Substitutions in a minibinder against FliJ

The target is the flagellar protein FliJ from Neisseriales.

Target sequence: MSQFELLVRLTTQSLDTAAERMREAQQRQEGQKSRLAQLDDFIGDYRARLLEQGGRGMGVEQWLDFRVFLNKLDDAREAQQLEVDRATQRYLLAREAWLAERKKLKAYQVLLERQQARQALKAHRAEQKLVDEFAMRKHREKDGSGV

Starting binder: MSEIVREFFRFFLRFLKAQAFGFSKPVVLQLFEALYAYARPFGFSPELVEQVEELIELFDDGEMDPSEVIEEYEKLLEVEEEEEEE

A model of the two together, with the target as the first chain:
């Protein structure tokens, strides 16, 4: 097995590993985005219901106390946004690693193809040389006995 | 007033029960801080407020998971409602 055949095989294995890690990171990112959406939906629904009740005579102190609660929910939302950002960063890093392995694999495949082409050309030239030597020997034998 | 406050509290608890287990620990802590921020100003008993603080500490220390904390909150709320009806 040639040096380039080994590199293609090893890099193919590394590429498969990087692809799996990238898919896992993407699934984690999608999960975190879903959790953020669920939290945003709840906060929006909660605020809409509270606004409706406030229109029916909620006192100023009660309203201020609900506002403190909503601020804490916004803090939770911000914490979830950070989880989305971290998962996104992890996905982007995994994607870059996968792209790097793909680029490496393509490079080794080109080098392998060039090596195989040179070996095929050498074999072709060696065969043609034998055919030419056989033809020249036949020509000389014919000339030496032609009469 | 108490009924409206309890309705919104139960609405939040339903969300937590359905979703909290899916969030990371830092996010769950913030959600539980919101739960505490709700319980303190709306006239829940000082005992309930103190018990909520304890449950949050147990979660933060790793002694309880989010589902266990929410279940204990529900039990404490049921006891509080029964005592108020007397």

All structures and binding effects here are computed predictions, and none has been measured.

Trial 1. With Q19->N/F23->Y, predicted binding improves. On binder helix 1, Q19 only grazes target Q38, whereas N19 hydrogen-bonds to it. In the following loop, Y23 keeps the ring contacts with target R35 and Q80 and adds hydrogen bonds to Q38 and the R35 backbone. Both changes plausibly suit this polar patch, and the variant becomes the parent.

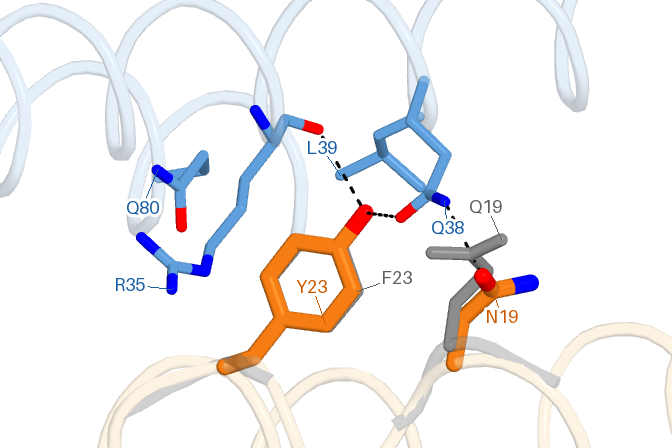
Q19->N and F23->Y beside target R35, Q38, L39 and Q80, with old side chains gray, new ones orange and target residues blue. In every panel, a dashed line is a polar contact in that particular model; only those that persist from model to model count as bonds in the text.

Trial 2. My guess from the modelling is that F11->R/A37->Y weakens binding. On helix 2, Y37 extends its reach to target V68 and F69. R11, however, gives up target F42, D45 and Y46 and puts a positive charge near R49, which may be the cost.

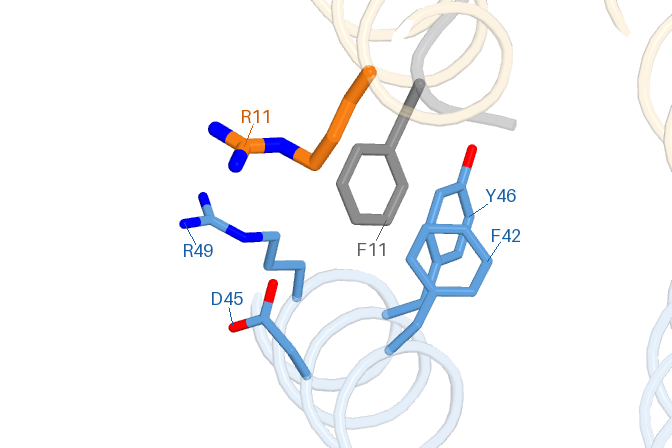
F11->R with target F42, D45, Y46 and R49.

Trial 3. In the presence of I4->E/F8->Y/F15->R/G22->P, predicted binding appears greatly diminished, and no reliable complex emerges. Arginine replaces a ring that lies against target L39 and F42, and proline could distort the helix end that hydrogen-bonds to target R35. Neither suspicion is tested alone.

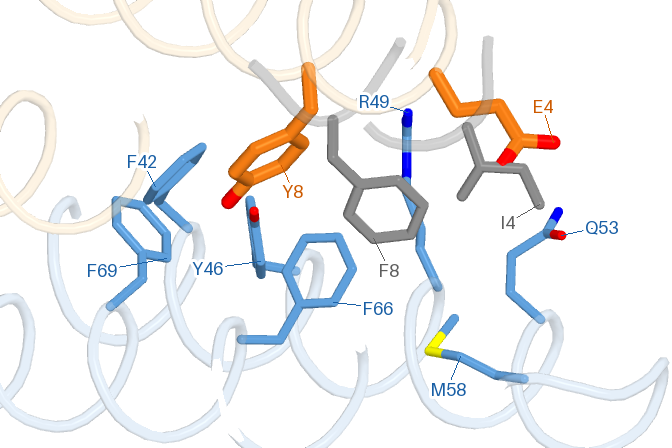
F8->Y and I4->E overlaid on the parent's pose, near target Y46, R49, Q53 and M58.

Trial 4. The model says I4->T/F12->I/A34->W/A37->W greatly weakens the interface. T4 hydrogen-bonds to target Q53, and both tryptophans add contacts around target F69 and K72. But I12 loses target F69 and L73, and the hydrogen bonds to Q38 disappear. The added bulk apparently cannot compensate.

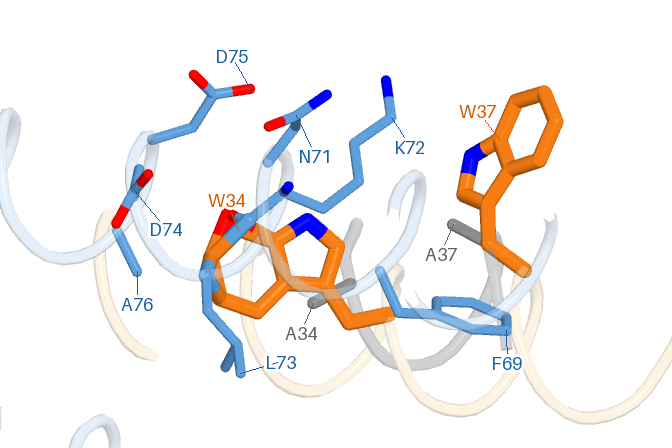
A34->W and A37->W with target F69, K72, L73 and A76.

Trial 5. I4->T/F15->L/Y23->N/F42->N in the binder is expected to lower affinity sharply. The binding mode becomes uncertain, so only the old contacts offer clues. Rings are removed along the interface: F15 from target L39 and F42, Y23 from R35 and Q80, and binder F42 from D65 and F66.

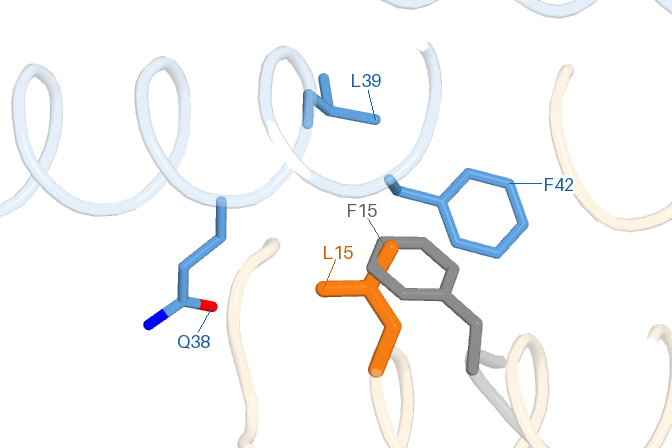
F15->L with target Q38, L39 and F42.

Trial 6. Calculations indicate that Y38->F/P41->A is about neutral toward complex formation. On helix 2, F38 stays against target F69 and trades F66 for L50, while A41 meets target D65 as proline does. The hydroxyl and the proline both seem dispensable here, but the parent stays.

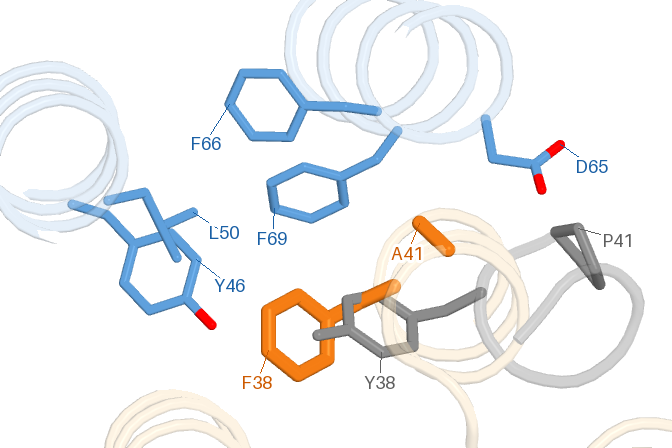
Y38->F and P41->A with target L50, D65, F66 and F69.

Trial 7. With F15->L/Y23->T, computed binding weakens drastically and the model finds no dependable placement. Leucine offers target L39 and F42 less surface, and threonine is probably too short for tyrosine's hydrogen bonds to R35 and Q38. As in trial 5, both rings go together, so either could be responsible.

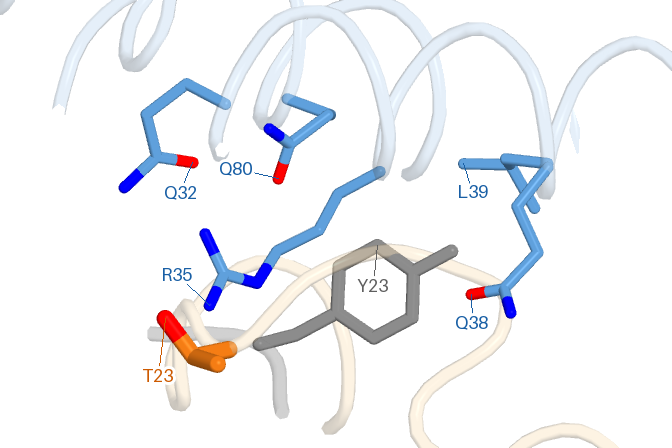
Y23->T overlaid on the parent's pose, with target R35, Q38, L39 and Q80.

Trial 8. My guess, going by the prediction, is that F12->I/Q30->T weakens binding severely. T30 keeps its neighbours, target D75 and A76, while I12 retains target F42 and F69 but no longer reaches L73. Trial 4 shares this substitution and this loss, so I suspect the hydrophobic patch needs phenylalanine's reach.

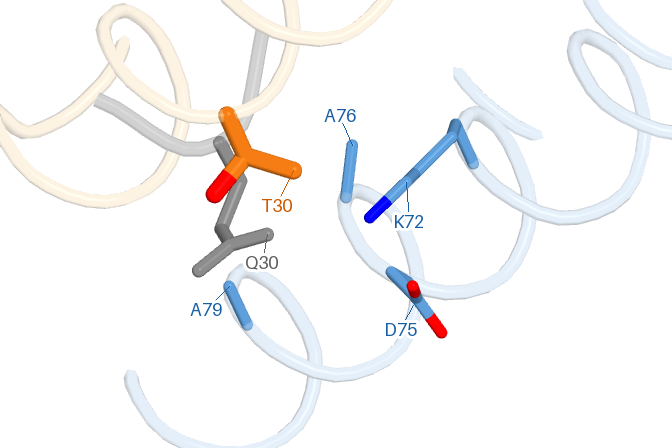
Q30->T with target K72, D75, A76 and A79.

Trial 9. In the presence of F15->G/N19->H/S24->V/L31->F, modelled binding appears much diminished, with no trustworthy pose. Glycine strips away the ring facing target L39 and F42, and valine cannot make serine's hydrogen bond to target E83. The link from N19 to target Q38 is also at risk, and F31 may crowd target A76.

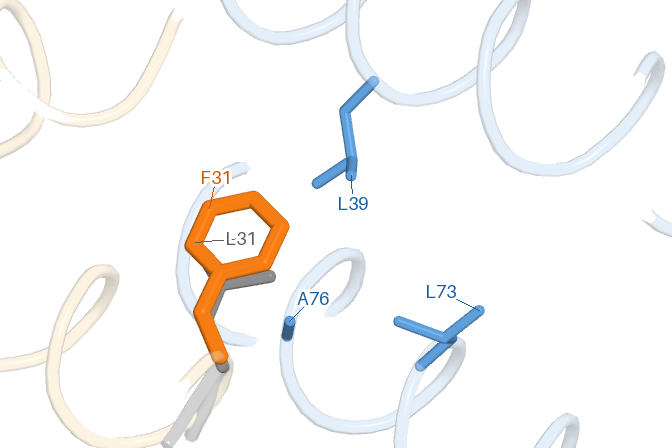
L31->F with target L39, L73 and A76.

Trial 10. The model says V5->M/F8->E/F15->Y/Q30->E weakens the interface. M5 remains marginal, and Y15 keeps target L39 and F42. E8 gains a salt bridge to target R49 and a hydrogen bond to Q53, but sets a charge beside L50 and loses F66. E30 approaches the like-charged target D75. Either acid could outweigh the new bonds.

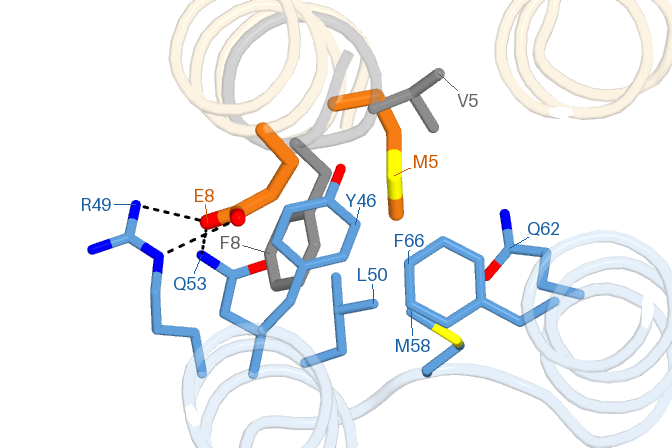
F8->E and V5->M with target Y46, R49, L50, Q53 and M58.

Trial 11. F8->L/Q30->K/A37->Y/P41->A in the binder is expected to raise affinity. L8 gives up target Q53 and F66 but keeps Y46, R49 and L50, with a backbone hydrogen bond to Y46. Y37 covers target V68, F69 and K72, and A41 adds F66. K30 lies against target D75, a sensible charge match, though K72 is also close. The gain belongs to the set, which becomes the parent.

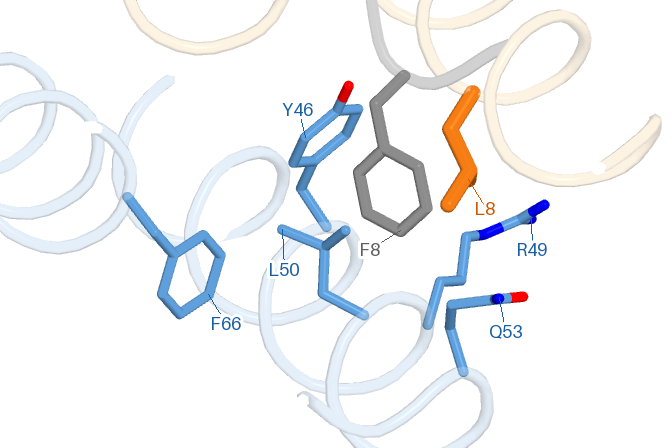
F8->L with target Y46, R49, L50, Q53 and F66.

Trial 12. Calculations indicate that F11->R/R14->D is roughly neutral toward complex formation, so the parent stays. R11 again loses target F42 and Y46 and sits near R49, while position 14 makes no lasting contact either way. Aspartate may offset the added charge, but the contacts do not explain the tolerance. F11->R is evidently not always costly.

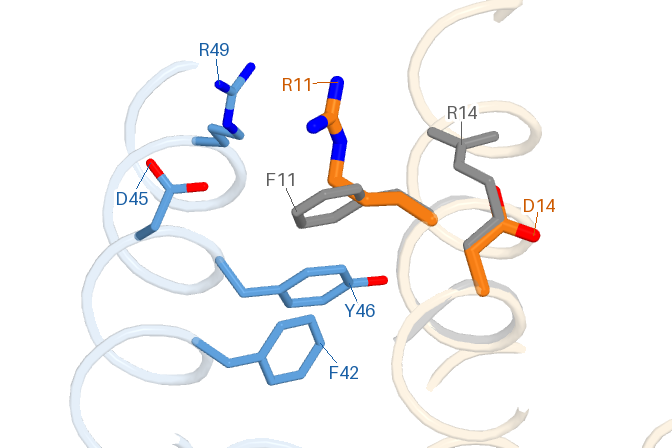
F11->R and R14->D with target F42, D45, Y46 and R49.

Trial 13. With S2->T/L8->W/F9->M/L31->V, predicted binding weakens. Positions 2 and 9 hardly engage the target. W8 reaches target Q53 but loses the backbone bond to Y46, and the shorter V31 leaves target L39 and only brushes A76. Poorer packing at 31 is one plausible cause.

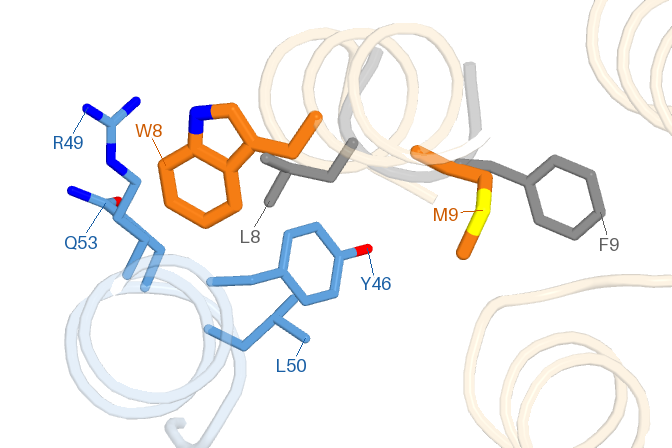
L8->W and F9->M with target Y46, R49, L50 and Q53.

Trial 14. My guess from the calculation is that A34->I/A41->H leaves binding essentially unchanged. I34 adds target K72 to F69 and L73, while H41 drops away from target D65 and F66. Gains and losses may cancel, and neither substitution is kept.

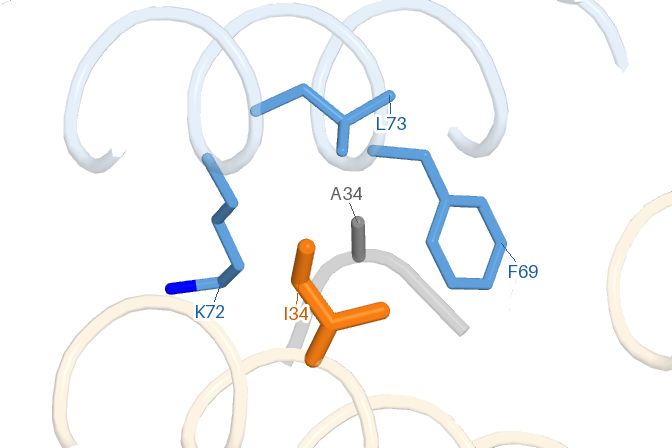
A34->I with target F69, K72 and L73.

Trial 15. In the presence of L8->G/F15->Y/A34->Y/F42->Q, predicted binding appears diminished. Y34 gains a hydrogen bond to target Y46, and Y15 holds L39 and F42. But G8 abandons most of leucine's packing, and Q42 leaves target L50, M58 and F66. The lost hydrophobic cover probably dominates.

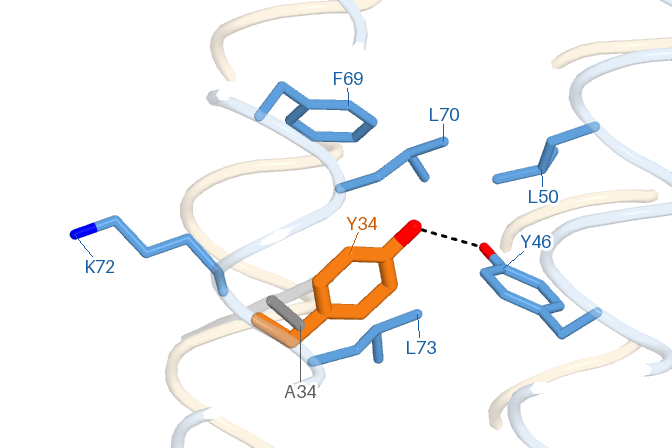
A34->Y with target Y46, F69, K72 and L73.

Trial 16. The model says I4->R/E33->R leaves the interface about as strong, and the parent stays. R4 keeps target Q53 despite the nearby positive R49, while R33 forfeits the salt bridge to target K72. That charge pair seems to contribute little.

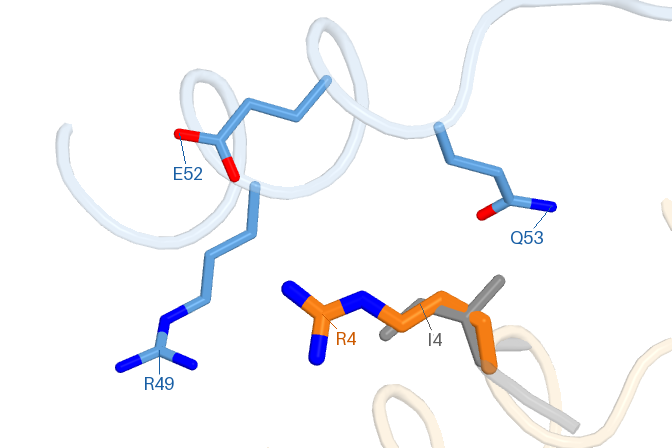
I4->R with target R49, E52 and Q53.

Trial 17. S2->Q/F15->Y/S24->K/R40->H in the binder is expected to leave affinity intact, and is not carried forward. Q2 makes no stable contact, K24 loses the hydrogen bond to target E83, and H40 loses the salt bridge to D65. Y15 preserves the packing against target L39 and F42, suggesting that either ring serves.

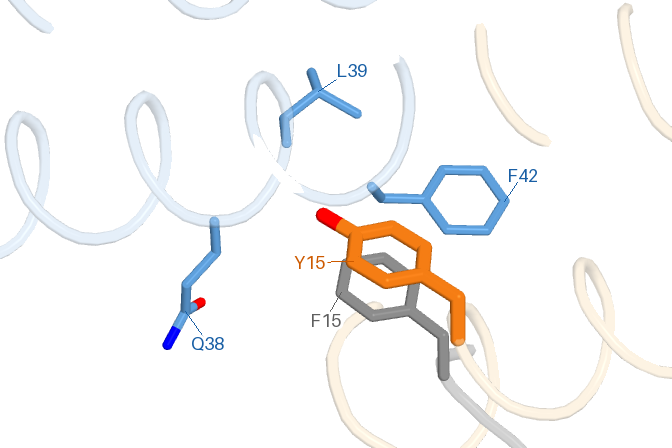
F15->Y with target Q38, L39 and F42.

Trial 18. Calculations indicate that A34->M/Y38->F disfavors complex formation. M34 touches the same target residues as the tolerated I34, while F38 keeps target F69 but loses Y46. Y38->F is tolerated in trial 6, so the newer parent may depend more on tyrosine, or methionine may fit poorly. The contacts do not settle it.

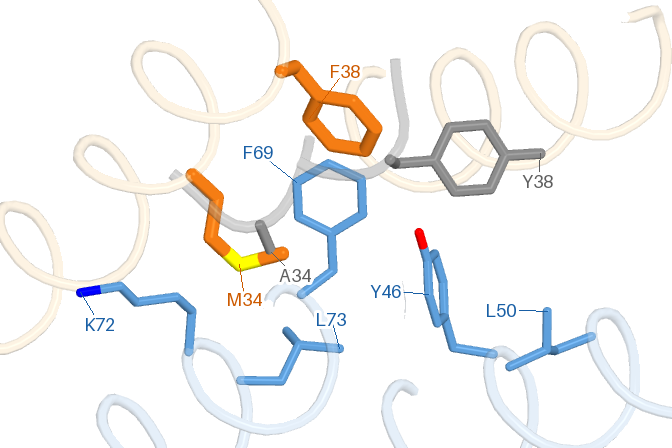
A34->M and Y38->F with target Y46, F69, K72 and L73.

The best design overall comes from trial 11. It carries F8->L/Q19->N/F23->Y/Q30->K/A37->Y/P41->A, with a confidently modelled interface and better predicted binding than the start.

Final binder: MSEIVRELFRFFLRFLKANAFGYSKPVVLKLFEALYYYARAFGFSPELVEQVEELIELFDDGEMDPSEVIEEYEKLLEVEEEEEEE

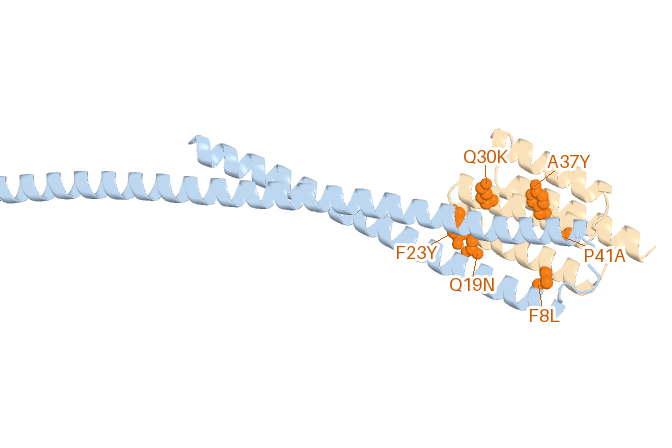
The final complex, with the target pale blue, the binder pale orange and side chains that differ from the start as orange spheres.

The predictions favor a binder that covers the target's hydrophobic face, made of L39, F42, Y46, L50, F66, F69 and L73. On the binder, that means phenylalanine at 12, an aromatic ring at 15, leucine at 8 and 31, and phenylalanine at 42. Tyrosines at 37 and 38 flank target F69, with small residues sufficient at 34 and 41. At the polar end, binder N19 and Y23 are favored together for their hydrogen bonds to target Q38 and R35.

Variants that shrink binder 12 or remove the ring at 15 fare worst, with or without changes at 23. Acids at binder 8 and 30 also look unfavorable, and extra bulk at 34 brings no predicted gain, whereas the salt bridges to target K72 and D65 appear expendable. Every trial combines substitutions, so these preferences for single positions remain inferences.